# Mutating a nanobody against RimM

The target is ribosome maturation factor RimM from Gammaproteobacteria: MKSGKKILVGKISNPHGIKGWVKVISFTDPIENILSYKKWTLSDNEIEKTCQLEDSRIQGNKIVIKLEGVNDRDDADLLKNLQIKVNRFDLPKLDENSYYWGDLIDFNVIDTKGKHVGKVDSLFSTGSNDVLVIIDEAKERLLVPFIMEEVIKCVDLAKELISIDWPDYE

The starting binder is a 117-residue nanobody: QVQLQESGGGLVEAGGSLRLSCLGSGLISDLYVMGWFRQAPGKEREFVASISLSGIIINYADSVKGRFTISRDNAKNTVYLQMSSLKPEDTAVYYCAGRDWSNRAVWGQGTQVTVSS

Computed backbone of the complex, before any changes:
């Protein structure tokens, strides 16, 4: 199975302004926990579209957010009432950068330019950080520190994909 | 990349009906959400209606609720806007739009609807 279970955490409401921001109705408790997730899935119960949360603000008792690629009011108007789901592995009670290692095995790894690097073979801990073991197509091992933001740019559980920025992988 | 072509615009008397069609050059299932907008001369473009790919989520602007119906026909690769009880203020260029799976906006070139009093 390619993706983990997704849970409903909110829905898109009306546009906010003219720059593509939208109001959000959060179902999390507290309501701002929805903002702990950086990758959102928009859904109509049958179709799912993953989007990246670009920015957010809390203004009084309302939450407004900016999704990547949603840049004007017309873009925002098309999204009204779509559900917001997140992967269960991204639940607020876990650090969004925390993953069960078994779930990452066999993920495809790409560099920041989209070039395929290999697949995840295993992970281990050094005490200072976790290390991602990647096997490339030539069956050579590449050891990459599992450091979110610095080295690991994205972990997409739904696509089973990890994006890395690691200049020494050759 | 999907391209959108509107048709079905024209002149109609107040109280009349008109159906707009929006045909995709590629599969409209590549657009996870589609909708209609309109722009009257000298005014900002405004939202009219939207429909999700599955058809489960449909939205209307307050000004058209109860008079307009958006629908889609995947077999014909077409999204429709059925307009009834038309008013002179519905006069505008109507645009079909959507967002693809790469989250790019796709727009048609528009079709003129003119409602005479």
């Amino acid at each position: 199975m390619k993706s983990g279970k997704k849970i409903l955490v909110g829905k898109i409401s009306n546009p906010h302004g003219i720059k593509g921001w939208v109001k959000v109705i959060s179902f999390t408790d507290p309501i701002e926990n929805i903002l702990s997730y950086k990758k959102w899935t928009l859904s109509d119960n049958e179709i799912e579209k993953t989007c990246q949360l670009e920015d957010s603000r809390i203004q009084g008792n309302k939450i407004v957010i900016k999704l990547e690629g949603v840049n004007d009011r017309d873009d925002a108007d098309l999204l009204k009432n779509l559900q917001i789901k997140v992967n269960r592995f991204d639940l607020p009670k876990l650090d969004e950068n925390s993953y069960y290692w078994g779930d990452l095995i066999d993920f495809n790894v790409i560099d920041t330019k989209g070039k395929h690097v290999g697949k995840v073979d295993s992970l281990f801990s050094t005490g200072s950080n976790d290390v991602l073991v990647i096997i490339d197509e030539a069956k050579e091992r590449l050891l990459v520190p599992f450091i979110m933001e610095e080295v690991i740019k994205c972990v997409d559980l739904a696509k089973e994909l990890i994006s890395i920025d690691w200049p020494d992988y050759e | 990349q999907v391209q959108l072509q509107e048709s079905g615009g024209g002149l109609v008397e107040a109280g009349g009906s008109l159906r707009l069609s929006c045909l995709g050059s590629g599969l409209i299932s590549d657009l996870y959400v589609m909708g209609w907008f309109r722009q009257a001369p000298g005014k900002e473009r405004e939202f009219v209606a939207s429909i999700s790919l599955s058809g489960i989520i449909i939205n209307y602007a307050d000004s058209v609720k109860g008079r307009f119906t958006i629908s889609r026909d995947n077999a014909k690769n077409t999204v429709y806007l059925q307009m009834s009880s038309l008013k002179p203020e519905d006069t505008a260029v109507y645009y079909c739009a959507g967002r693809d799976w790469s989250n790019r906006a796709v727009w048609g070139q528009g079709t003129q609807v003119t409602v005479s009093s």

The site on RimM combines a strand-and-loop stretch from Leu42 to Cys51, a loop around Gly69, and a helix carrying Asp74, Asp75 and Leu78, with the residues just beyond it. The nanobody's CDR2 lies against target Asp44, its CDR3 reaches target Lys49 and Asp75, and its framework covers the helix.

Residues belong to the binder unless assigned to the target, and numbering is sequential along each chain, not by an antibody scheme. All structures and binding effects here are computed, not measured.

## Tyr32Leu/Ile56Thr/Asn103Gly

Is it true that these mutations would leave binding unaffected?

Result: No, predicted binding drops sharply. In the starting design, Tyr32 rests against target Lys49 and Leu79, Ile56 touches target Glu46, and Asn103 hydrogen-bonds to the target Glu68 backbone. The variant has no reliable pose, and its three changes cannot be separated. The start remains the running best.

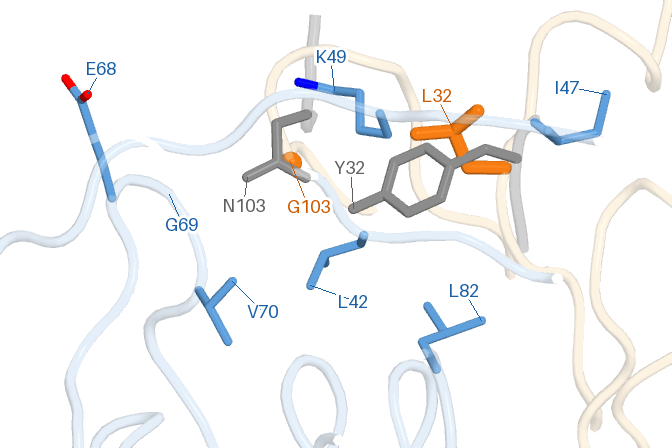
Tyr32Leu and Asn103Gly on the earlier pose near target Lys49 and Glu68, with old side chains gray, new ones orange and target residues blue. Here and below, any dashes link polar atoms that lie close in one sampled model; some don't hold up in repeat predictions, and the text doesn't count them.

## Leu53Val

How does Leu53Val stack up against the running best?

Result: Behind it in predicted binding. Leu53 in CDR2 leans on target Ile47. Valine is shorter and branches nearer the backbone, which may suit this loop poorly, but its placement is too uncertain to tell.

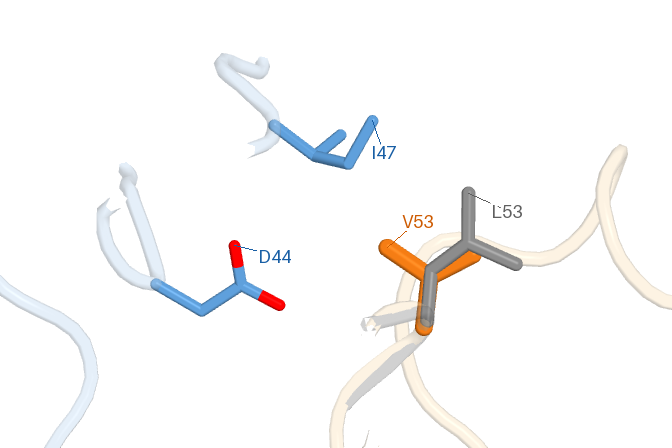
Leu53Val beside target Asp44 and Ile47.

## Ile58Thr

If we introduce Ile58Thr, should we expect the binder to improve?

Result: No, expect a decline. Ile58 in CDR2 makes no consistent target contact, and the threonine variant cannot be placed reliably, so contacts do not explain the loss.

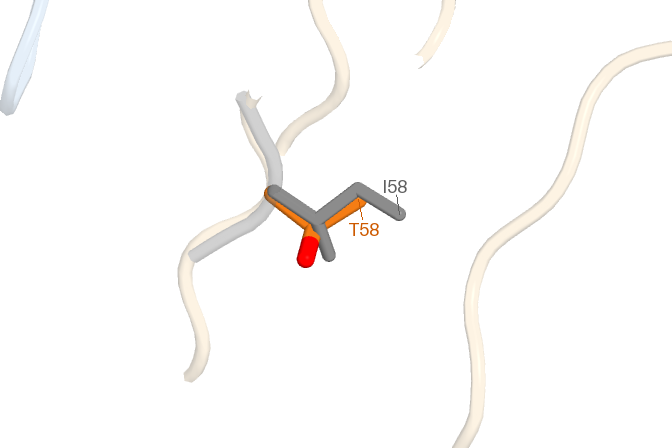
Ile58Thr, with no target residue close enough to draw.

## Tyr32Asn/Arg99Tyr/Asn103Ile

Would binding be unaffected by this combination?

Result: No, it is predicted to fall steeply. Arg99 in CDR3 forms a salt bridge with target Asp75 and a hydrogen bond to the target Gly69 backbone. Tyrosine cannot supply that charge, while the other mutations remove the Tyr32 ring and Asn103 amide. Any of these could matter, and no dependable pose emerges.

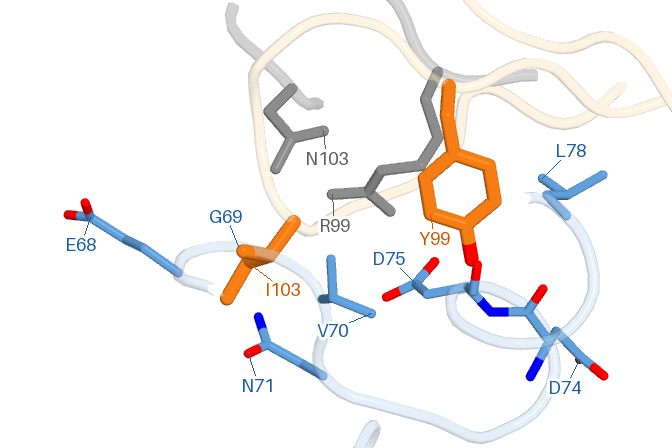
Arg99Tyr and Asn103Ile on the earlier pose near target Glu68, Gly69 and Asp75.

## Ile56Asn

How does Ile56Asn compare with the running best?

Result: Far ahead of it in predicted binding. Isoleucine sets a hydrocarbon against charged target Glu46. Asparagine instead nestles against target Asp44 and hydrogen-bonds to its backbone, suggesting that an amide suits this polar loop better. This variant becomes the running best.

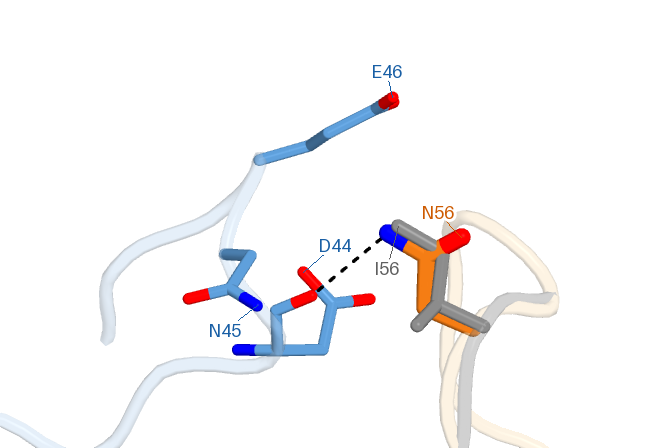
Ile56Asn beside target Asp44, Asn45 and Glu46.

## Ser54Tyr

Should we expect Ser54Tyr to improve the binder?

Result: No, expect weaker binding. Ser54 hydrogen-bonds to target Asp44 through both backbone and side chain. Tyrosine loses both bonds and lies against target Glu46 and Ile47, while Ser52 stops packing against target Asp44. New contacts from Tyr32 to target Ile47 and from Asn56 to target Glu46 apparently fail to compensate.

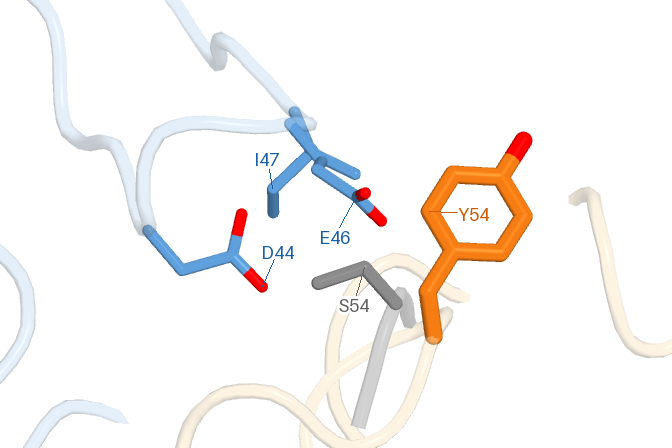
Ser54Tyr beside target Asp44, Glu46 and Ile47.

## Tyr32Leu/Leu53Gly/Asp100Pro

Is it true that this trio would leave binding unchanged?

Result: No, modelled binding drops heavily. The mutations remove the Tyr32 ring and the Leu53 side chain that meets target Ile47. Proline also constrains CDR3 where Asp100 only grazes target Lys49. Without a trustworthy pose, the cause stays open.

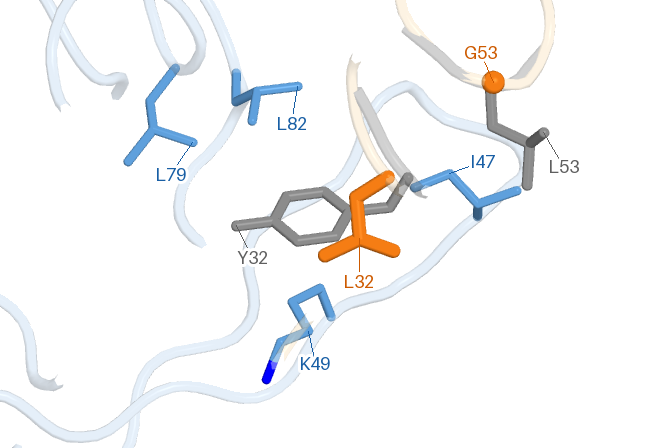
Tyr32Leu and Leu53Gly on the earlier pose near target Ile47, Lys49 and Leu79.

## Tyr32Leu

How does Tyr32Leu alone stack up against the running best?

Result: Far behind it in predicted binding. Tyrosine in CDR1 packs against target Lys49 and Leu79, whereas leucine only brushes target Leu42, Ile47, Lys49 and Leu82. Asn56 also loses its packing against target Asp44, and Asn103 its contacts with target Lys49 and Glu68. Tyrosine thus seems to fill this spot and help seat the other loops. Its loss could be enough to explain both earlier declines involving Tyr32Leu.

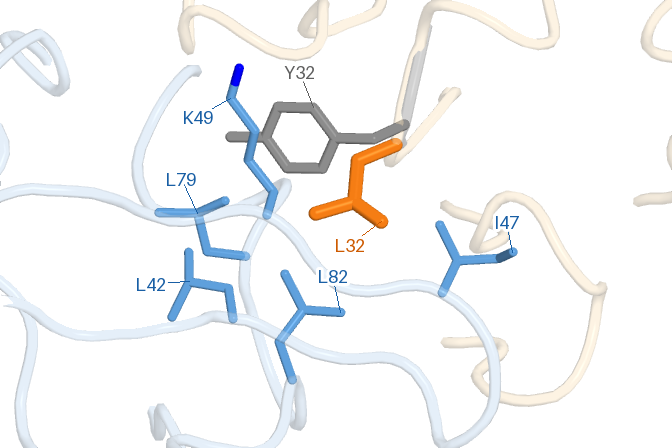
Tyr32Leu among target Leu42, Ile47, Lys49, Leu79 and Leu82.

## Leu53Gly/Ser54Tyr/Trp101Gln

If we introduce these together, should the binder improve?

Result: Yes, improvement is expected. Gly53 trades leucine's contact with target Ile47 for a backbone hydrogen bond to target Asp44. Tyr54 loses serine's side-chain bond but this time keeps the backbone bond to that aspartate, and it rests on target Glu46.

In CDR3, Gln101 gives up tryptophan's packing against target Ile47 and Lys49, retains the backbone bond to that lysine, and adds a hydrogen bond to the target Glu48 backbone. Tyr32 also gains contact with target Leu82.

Flexible glycine may let CDR2 accommodate a tyrosine that is unfavorable alone, though no single mutation can be credited. All three join Ile56Asn in the running best.

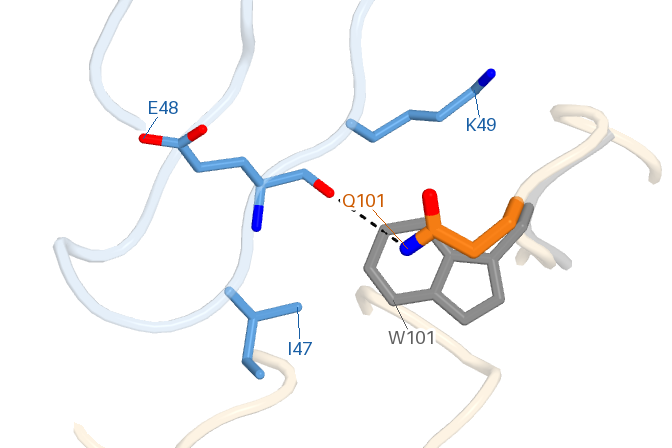
Trp101Gln beside target Ile47, Glu48 and Lys49.

## Asn59Gln/Asp100Pro/Asn103Gln

Would these mutations leave binding as it is?

Result: No, a large drop is predicted. Asn59 hydrogen-bonds to target Asn81 and the target Lys80 backbone, and Asn103 to the target Glu68 backbone. Longer glutamines may overshoot these partners, or proline may distort CDR3, but no reliable pose settles the matter.

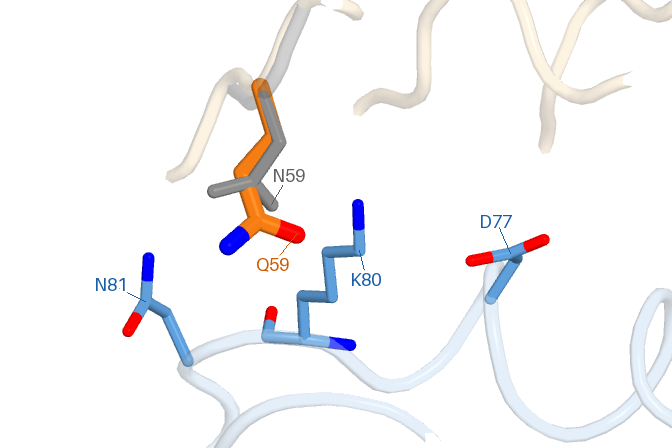
Asn59Gln on the earlier pose near target Asp77, Lys80 and Asn81.

## Tyr32Glu/Ser50Trp/Asn59Glu

Where does this variant stand against the running best?

Result: Far behind it in computed binding. Glutamates replace the Tyr32 ring and Asn59 amide near an already acidic surface, and bulky tryptophan replaces a serine touching target Leu78. Repulsion and crowding are both plausible, although the new contacts are uncertain.

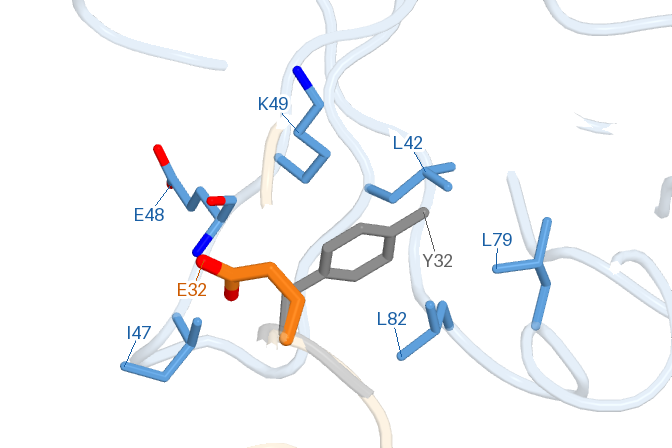
Tyr32Glu on the earlier pose near target Lys49, Leu79 and Leu82.

## Tyr54His

If we introduce Tyr54His, should we expect a gain?

Result: No, expect a large decline. Tyr54 lies against target Glu46 while its backbone bonds to target Asp44. Histidine's smaller, more polar ring may not sustain that arrangement. Size alone is an unlikely reason, since serine makes these contacts in earlier designs, and the variant gives no clear pose.

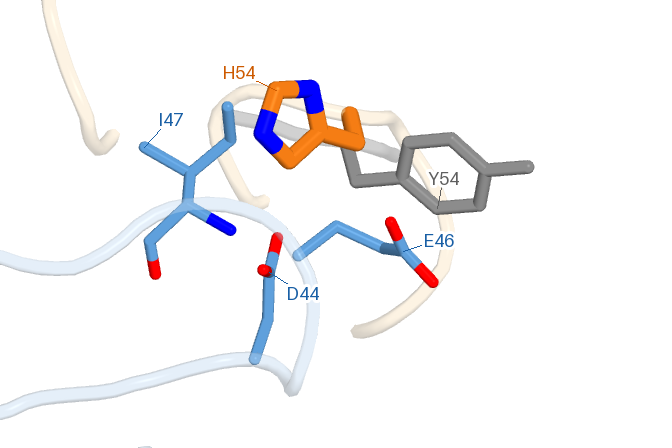
Tyr54His on the earlier pose near target Asp44, Glu46 and Ile47.

## Ser50Phe

Is it true that Ser50Phe would leave binding unaffected?

Result: No, predicted binding weakens greatly. Ser50 in CDR2 already touches target Leu78, so a phenyl ring probably lacks room against the helix. No dependable pose is available to confirm a clash.

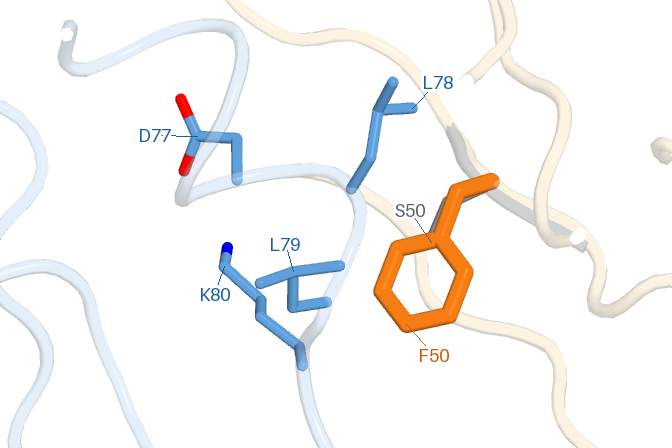
Ser50Phe on the earlier pose near target Asp77 and Leu78.

## Tyr32Phe/Ser50Glu/Ser102Asn

How does this combination compare with the running best?

Result: It trails far behind in predicted binding. Position 32 loses its hydroxyl, position 50 gains bulk and charge beside target Leu78, and asparagine replaces a serine that skims target Lys49. With three changes and an uncertain pose, this does not show that the hydroxyl is essential.

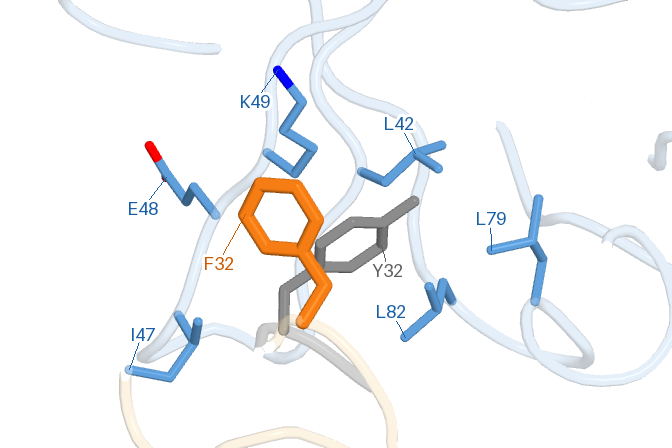
Tyr32Phe on the earlier pose near target Lys49, Leu79 and Leu82.

## Tyr32Pro/Gly53Ala/Gly98Asn

Should we expect these mutations to improve the binder?

Result: No, expect a steep decline. Proline removes the aromatic packing at position 32. Side chains also appear at Gly53, whose backbone bonds to target Asp44, and Gly98, which lightly touches target Leu78. Lost packing or crowded loops could be responsible, but the variant cannot be placed with confidence.

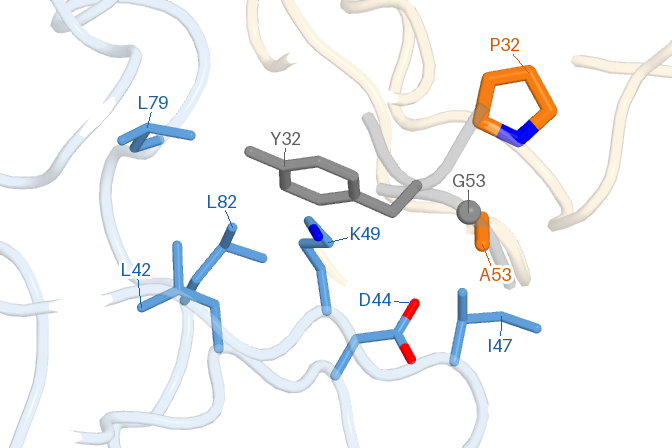
Tyr32Pro and Gly53Ala on the earlier pose near target Asp44, Lys49 and Leu79.

## Leu53Gly/Ser54Tyr/Ile56Asn/Trp101Gln

The best design overall carries these four mutations and is predicted to bind far better than the start, with a confidently modelled interface: QVQLQESGGGLVEAGGSLRLSCLGSGLISDLYVMGWFRQAPGKEREFVASISGYGNIINYADSVKGRFTISRDNAKNTVYLQMSSLKPEDTAVYYCAGRDQSNRAVWGQGTQVTVSS

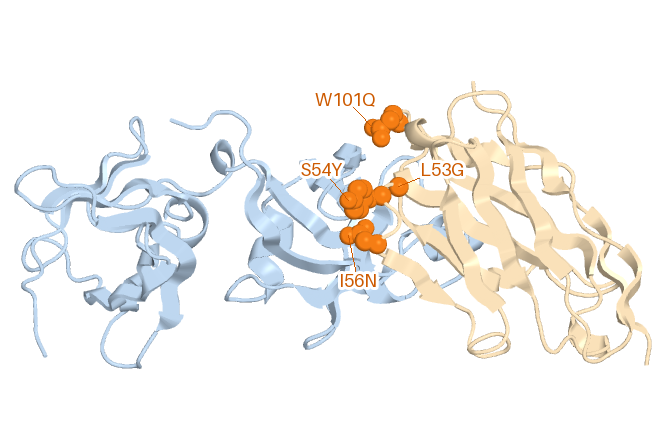
The whole final complex, with the target pale blue, the binder pale orange and side chains that differ from the start as orange spheres.

## What RimM wants from a binder

The predictions favor hydrogen bonds around target Asp44, supplied by Ser52, the backbones of Gly53 and Tyr54, and Asn56, the one gain traced to a single mutation. Gly53, Tyr54 and Gln101 are favored as a set. Tyr32 provides a broad aromatic side chain against target Lys49, Leu79 and Leu82, and every variant replacing it fares far worse.

Along the target helix, the modelled interface keeps aromatic packing from Phe37, Phe47 and Trp107, with salt bridges from Arg45 to target Asp74 and from Arg99 to target Asp75. The short amides of Asn59 and Asn103 bond to the target backbone. None of these positions is tested alone.

The predictions argue against bulk at position 50, valine at 53, histidine at 54, threonine at 58, and trading hydrogen bonds to target Asp44 for extra packing nearby.